Mutating a minibinder against an Okeania histidine kinase

The target is a histidine kinase from an unclassified Okeania.

Target sequence, possibly a single domain of the protein: MKTGAERIKHIVQSLRNFSRLDESETKFVNLQEGIENTLVILNNKIQHIKVIKNYGELSLVECYPAKINQVFLDIIFNAVDAINQLISKQQNNQLDFVPTLKIKTETIESDRVRISFWNNGPVIPPKIIEKLFDPFFTTKPVGQGTGLGLTNCYQIVQQHCGQIEVISNSEQGTEFTITLPTKMSDRKNSKEKLILSSGGGK

Starting binder sequence: SEFAEFIESAAENPEELSIREVRDALERMYGGSPQYREVERLLDEGRLEDAAEVLAASARRDGDPELFMFATLFEALAEAR

Backbone model:
Amino acid sequence: MKTGAERIKHIVQSLRNFSRLDESETKFVNLQEGIENTLVILNNKIQHIKVIKNYGELSLVECYPAKINQVFLDIIFNAVDAINQLISKQQNNQLDFVPTLKIKTETIESDRVRISFWNNGPVIPPKIIEKLFDPFFTTKPVGQGTGLGLTNCYQIVQQHCGQIEVISNSEQGTEFTITLPTKMSDRKNSKEKLILSSGGGK
Amino acid sequence: SEFAEFIESAAENPEELSIREVRDALERMYGGSPQYREVERLLDEGRLEDAAEVLAASARRDGDPELFMFATLFEALAEAR
Repeated sequence: MKTGAERIKHIVQSLRNFSRLDESETKFVNLQEGIENTLVILNNKIQHIKVIKNYGELSLVECYPAKINQVFLDIIFNAVDAINQLISKQQNNQLDFVPTLKIKTETIESDRVRISFWNNGPVIPPKIIEKLFDPFFTTKPVGQGTGLGLTNCYQIVQQHCGQIEVISNSEQGTEFTITLPTKMSDRKNSKEKLILSSGGGK
Repeated sequence: SEFAEFIESAAENPEELSIREVRDALERMYGGSPQYREVERLLDEGRLEDAAEVLAASARRDGDPELFMFATLFEALAEAR
């Protein structure tokens, strides 16, 4: 059990690490470290949640690390919010409910990574799923700024030539899955080499 | 960013970080924003966890991770007092 002073030090160091990331250049990074830093920052929000981590061996990934860490923060916070809504609606009378967040990372075919965030919060209605990543859809009232997180997540993942998907139903729970190429330039490199070489590359 | 400068300074002596220092940084960065007035009122009343909750909600609404980092700091300070 850490003292209050030790906890402040830990939080300040994690926030420093999180905020040092240069947003103007891509870097090859260990995405699992970004996930772990996010969990440290969210520690007070997840103490009542069982966090299961299935970390596979993960290649370094070329990305804008601050933007990808924003994606982790928004997705994990959405899971926490969903779980808390379920608990607060008197469904916490169910003795068998164990609030759970599962995080899985894996390398696919040596050239992509997949990161999945699963939770056992309330099912997202199908009509909401259809709109979840719509750039014109917001959960805010008319005239307010952009809605939370998910539009940004979609845009950031698209910027990295990746995919973000959500599956939510009563049988499987809710799972957000991000797939990123390990190199942003591999797909664009092939296209750009062709262009730069005046047709010479491919 | 201005938050990055603040947190680097705080990291020199993190155990000495005070509510006042975090509050001053928040005011410098967000003092003109609409949500700051409610947060300021809550901080004046010593309600750090409530202030953190408002900040976290605003951070998520606006897609602003630095507001969330302030919320995290106030939560940690509330636990340490």

All structures and outcomes here are computed predictions, and no binding has been measured.

The first design introduces p.Pro14Thr into the starting binder, which serves as the reference until a design improves on it. The calculation has no preference between the two. Binder Pro14 lies in a loop against target Lys9 and Val12, whereas threonine only grazes Lys9. Binder Glu16 gains a contact with target Ala5, and binder Thr72 loses one with target Ile11. The mutation is not kept.

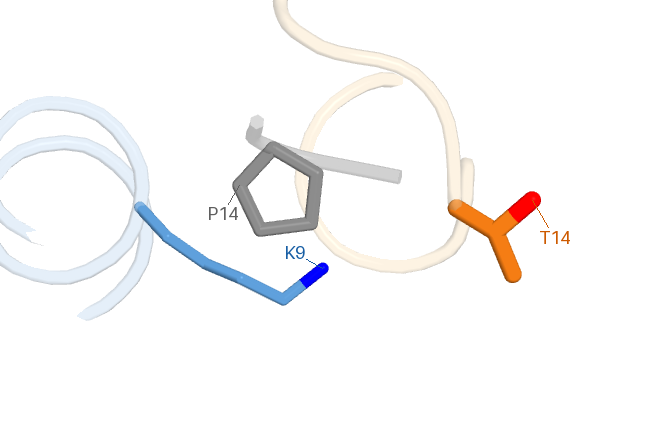
The p.Pro14Thr site near target Lys9, with the old binder overlaid on the new pose, the old side chain gray, the new one orange and the target residue blue. The close-ups each come from a single predicted structure, whose polar contacts are dashed; the description keeps to bonds found in a majority of the models.

With p.Pro14Lys, predicted binding is essentially unchanged. Lysine also gives up target Val12 and only brushes the like-charged Lys9, while binder Glu16 again reaches target Ala5, perhaps in compensation. The reference keeps its proline.

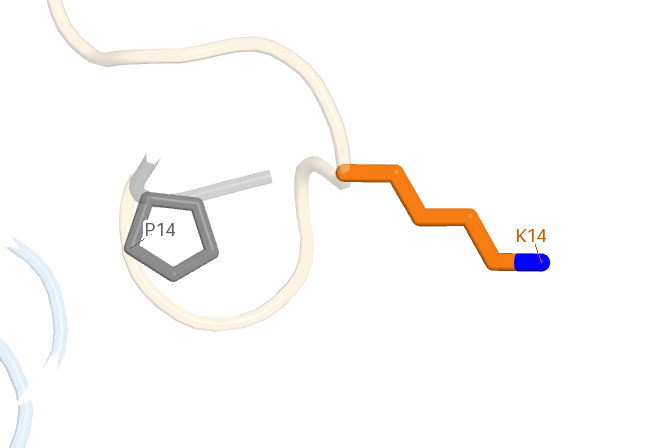
The p.Pro14Lys site, with the old binder overlaid on the new pose.

The mutation p.Ala10Thr, in the binder's first helix, is neither favored nor disfavored. Alanine scarcely reaches target Val12, and the larger threonine rests against it. This added contact brings no evident benefit, so Ala10 stays.

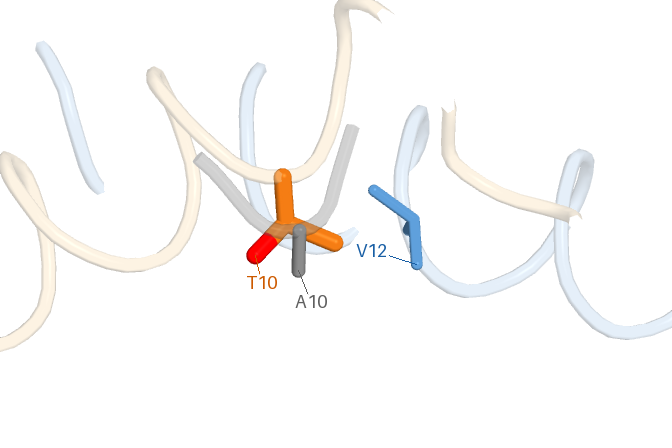
The p.Ala10Thr site with target Val12.

A design combining p.Glu15Trp, p.Leu17Tyr, p.Leu73Ile and p.Ala80Trp is strongly disfavored by the calculation. In the reference, binder loop residue Glu15 skims target Ala5 and Lys9, and binder Leu17 skims target Ile8 and Val12. In the fifth helix, binder Leu73 meets target Leu15, and binder Ala80 fits against target Gly4 and Ile8. The mutant cannot be placed reliably on the target, so its contacts are unknown. Tryptophan may be too bulky for the space Ala80 occupies, but no single mutation can be blamed, and all are dropped.

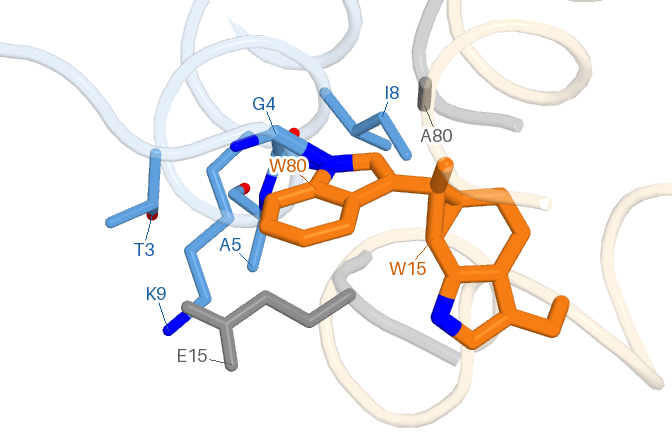
The p.Ala80Trp and p.Glu15Trp sites with target Thr3, Gly4, Ala5, Ile8 and Lys9.

The p.Pro14Glu design is expected to bind about as well as the reference, which stands. Despite its complementary charge, glutamate makes only glancing contact with target Lys9 and loses Val12. Elsewhere, binder Glu12 forms a salt bridge with target Arg16, and binder Glu16 meets target Ala5. Neutral, positive and negative replacements thus fare alike, suggesting that charge matters little at this loop position.

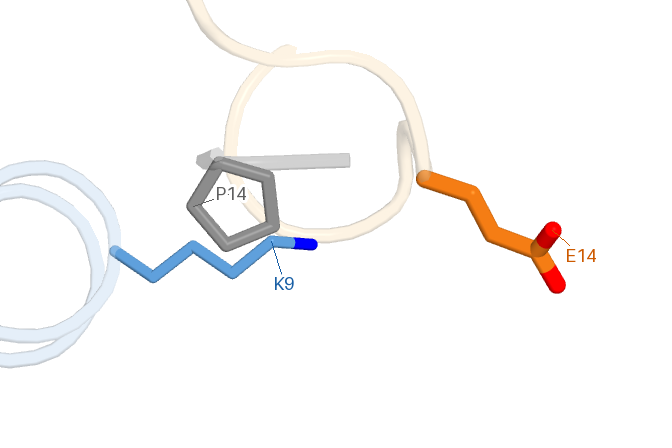
The p.Pro14Glu site near target Lys9, with the old binder overlaid on the new pose.

Together, p.Phe68Pro, p.Met69Leu, p.Glu79Gln and p.Ala80Ser are expected to give a much weaker binder. All lie in the fifth helix. Binder Phe68 nestles among target Ile41, Leu42, Leu73 and Phe77, whereas proline makes no lasting contact. Binder Leu69 retains target Leu15 and Phe18, and binder Ser80 retains target Gly4 and Ile8. Binder Gln79 still hydrogen-bonds to target Asn44, but the salt bridge to target Arg7 becomes a hydrogen bond. Binder Thr72 also loses target Ile11.

The likeliest cause is the proline, which removes an aromatic ring from a hydrophobic patch and lacks the backbone amide hydrogen used in helical hydrogen bonding. Its effect is not isolated, however. None of these mutations is kept.

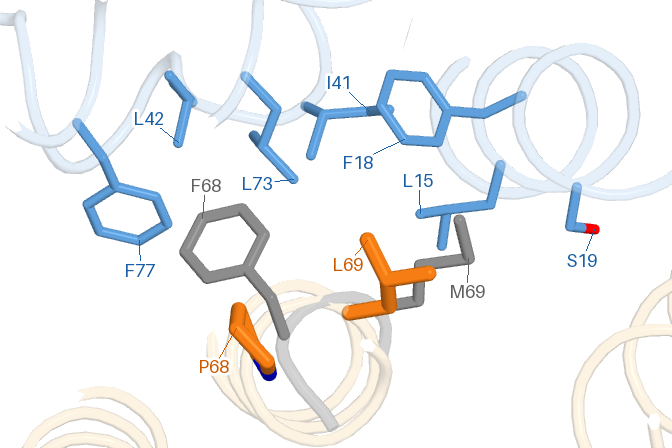
The p.Met69Leu and p.Phe68Pro sites with target Leu15, Phe18, Ser19, Ile41, Leu42, Leu73 and Phe77.

The calculation is indifferent to p.Pro65Arg. Binder Pro65, early in the fifth helix, lightly touches target Gln70 and Leu73. Arginine lies more fully against Gln70 but forms no salt bridge or hydrogen bond, and it is not adopted.

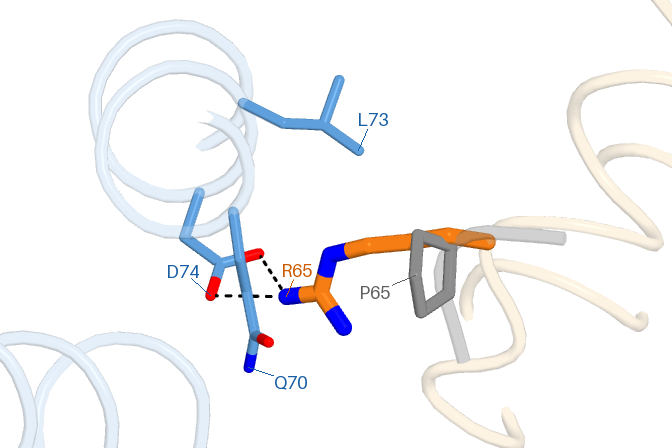
The p.Pro65Arg site with target Gln70, Leu73 and Asp74.

Reversing a charge in the fourth helix with p.Arg61Glu leaves predicted binding much the same. Binder Arg61 only brushes target Gln144 and Gly147, and glutamate has no persistent partner, so there seems to be little to lose. Arg61 remains.

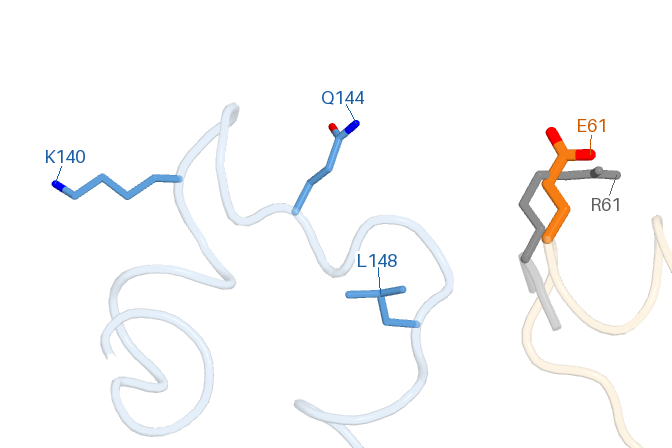
The p.Arg61Glu site with target Lys140, Gln144 and Leu148.

On its own, p.Leu17Tyr is disfavored by the calculation. The leucine's light contacts with target Ile8 and Val12 disappear, and binder Pro14 loses target Val12. That last loss is tolerated when Pro14 itself is replaced, so the contacts do not fully explain the result. The larger tyrosine may disturb the binder's loop, and Leu17 is retained.

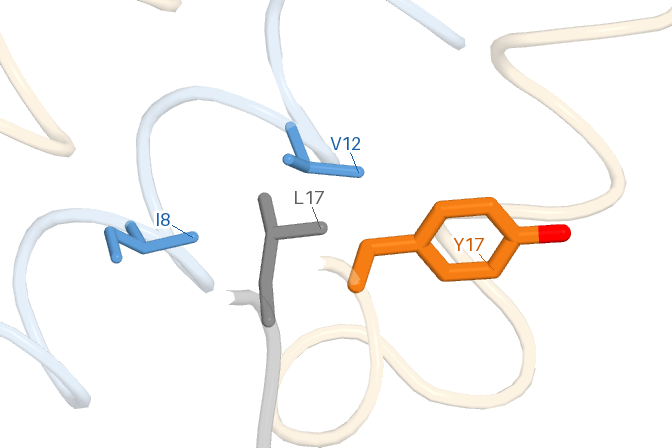
The p.Leu17Tyr site with target Ile8 and Val12.

The design carrying p.Ile7Ala, p.Arg60Leu, p.Arg61Asn and p.Glu79Met is expected to be a weaker binder. In the first helix, binder Ile7 spans target Val12, Leu15 and Arg16, but alanine reaches only Leu15. In the fourth, binder Leu60 keeps target Phe77 but cannot reproduce arginine's hydrogen bond to target Asn78 or its salt bridge to Asp81. Binder Met79 likewise trades polar bonds with target Arg7 and Asn44 for faint contact.

Binder Asn61 gains a hydrogen bond to the backbone of target Gly145, target Ile41 gains binder Met69 but loses Thr72, and binder Ala80 loses target Ile8. Lost charge pairs and reduced hydrophobic contact plausibly outweigh the gains, though their shares cannot be separated. The reference is unchanged.

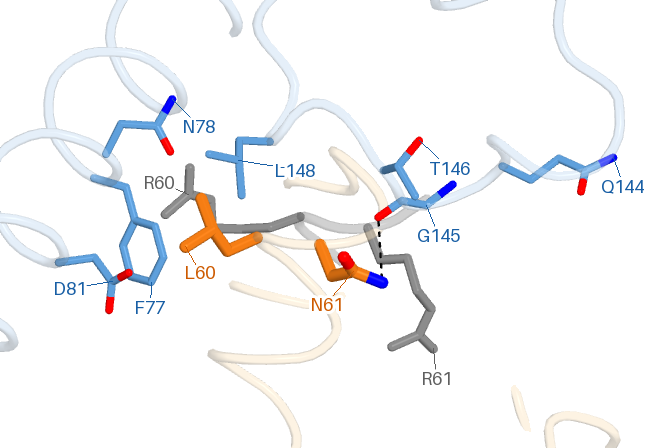
The p.Arg60Leu and p.Arg61Asn sites with target residues including Phe77, Asn78, Asp81 and Gly145.

The mutation p.Ala56Thr is favored by the calculation. Binder Ala56, in the fourth helix, has no stable contact with the target, whereas threonine reaches target Lys45 and Phe77. The slightly larger, branched side chain probably fills a gap beside the patch that binder Phe68 occupies. This design becomes the reference.

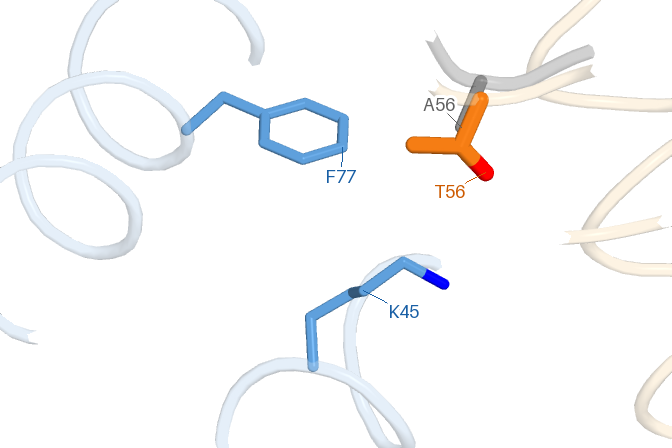
The p.Ala56Thr site with target Lys45 and Phe77.

Against this reference, p.Phe3Thr makes no appreciable difference to the prediction. In the first helix, binder Phe3 leans on target Ser19. Threonine loses that contact, and binder Ile7 loses target Val12. The ring appears dispensable, but the mutation is not carried forward.

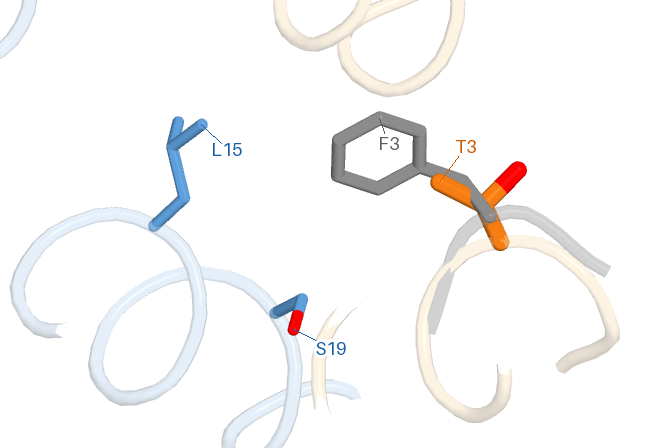
The p.Phe3Thr site with target Leu15 and Ser19.

With p.Pro65Tyr, the design is expected to be a stronger binder. Where proline only grazes target Gln70, tyrosine lies against target Gln70, Leu73 and Asp74 and hydrogen-bonds to Asp74 and Asn152. Arginine brings no gain here in the earlier background, so size alone seems insufficient. The site probably suits a flat ring tipped with a hydroxyl that can both donate and accept hydrogen bonds. Tyr65 joins Thr56 in the reference.

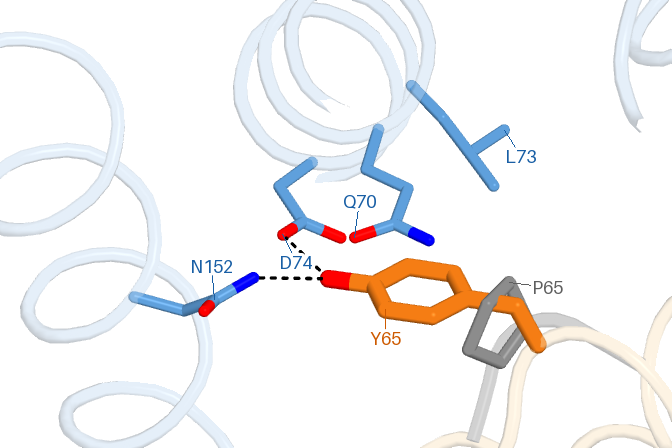
The p.Pro65Tyr site with target Gln70, Leu73, Asp74 and Asn152.

The p.Leu77Tyr design comes out level with the reference in the calculation. Either side chain reaches from the fifth helix to target Ile8. New contacts of binder Glu8 with target Leu21 and of binder Ala11 with target Arg16 bring no clear advantage, and Leu77 stays.

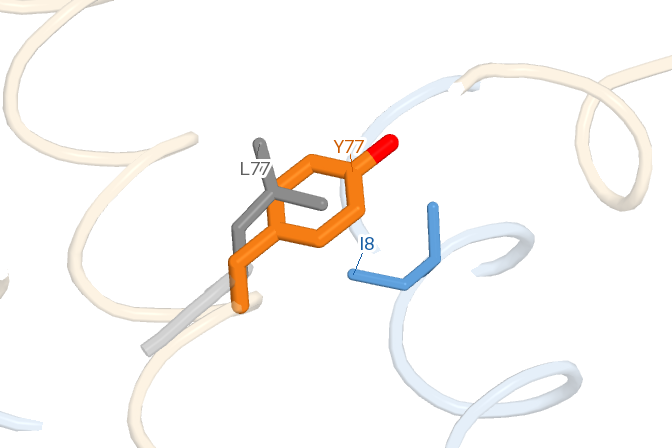
The p.Leu77Tyr site with target Ile8.

The combination of p.Gln35Ala, p.Arg60Lys, p.Thr72Ile and p.Glu79Asp is favored by the calculation. Binder position 35, in the third helix, has no consistent target contact before or after. Binder Lys60 preserves the contact with target Phe77 and the salt bridge to Asp81. Binder Asp79 preserves the salt bridge to target Arg7 and rests against Asn44 without the former hydrogen bond. Binder Ile72 keeps target Leu15 and exchanges Ile11 for Ile41.

Elsewhere, binder Glu75 settles against target Asn44 and Lys45, while binder Phe68 loses target Ile41 and binder Met69 loses target Ser19. A more hydrophobic residue at position 72, with the charge pairs intact, may explain the gain, but none of the mutations is tested alone. All are kept.

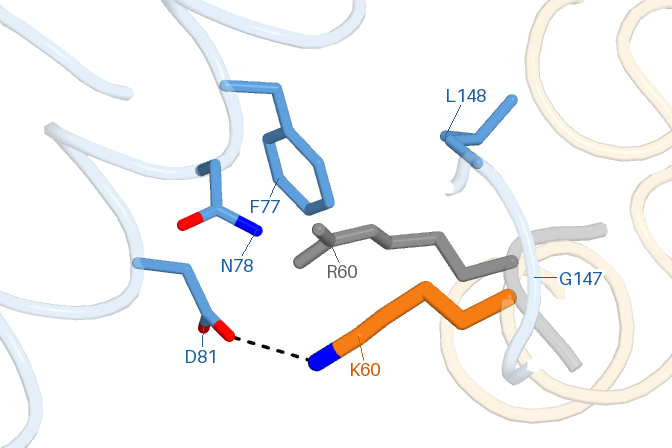
The p.Arg60Lys site with target Phe77, Asn78, Asp81, Gly147 and Leu148.

This design is the best overall and is strongly favored over the starting binder by the calculation, with a confidently predicted interface. It carries p.Gln35Ala, p.Ala56Thr, p.Arg60Lys, p.Pro65Tyr, p.Thr72Ile and p.Glu79Asp.

Final binder sequence: SEFAEFIESAAENPEELSIREVRDALERMYGGSPAYREVERLLDEGRLEDAAEVLTASAKRDGDYELFMFAILFEALADAR

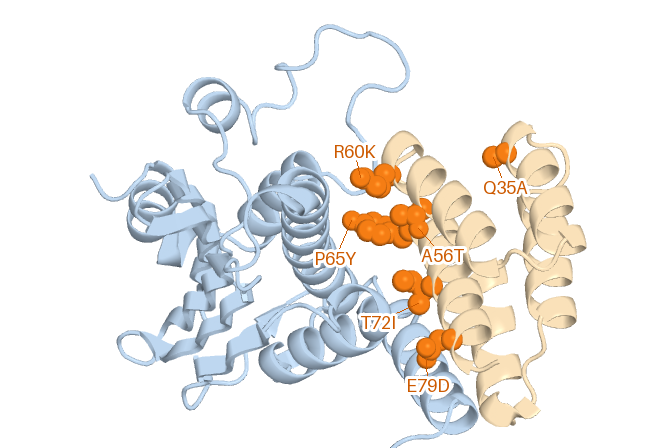
The whole final complex, with the target pale blue, the binder pale orange and the side chains that differ from the start as orange spheres.

For this target, the predictions favor a binder whose fifth helix presents a broad hydrophobic face. Binder Phe68 sits among target Leu42, Lys45, Leu73, Phe77 and Leu148, while binder Met69, Ile72 and Leu73 gather around target Leu15. Binder Ala76, Leu77 and Ala80 extend the face across target Ile11, Ile8 and Gly4, and binder Ile7 adds to it from the first helix. The individually supported gains come from positions that initially contribute little: threonine at binder position 56 beside target Phe77, and tyrosine at 65 bonding to target Asp74 and Asn152.

Around this face, the favored designs keep complementary charges, with a positive residue at binder position 60 for target Asp81 and acidic residues at 8, 75 and 79 for target Arg20, Lys45 and Arg7, respectively. Binder positions 3, 10, 14, 61 and 77 tolerate the single replacements tried. The predictions argue against tyrosine at 17 and, less certainly because these mutations come in groups, against proline at 68, a bulky residue at 80, a shortened side chain at 7 and loss of the charges at 60 and 79.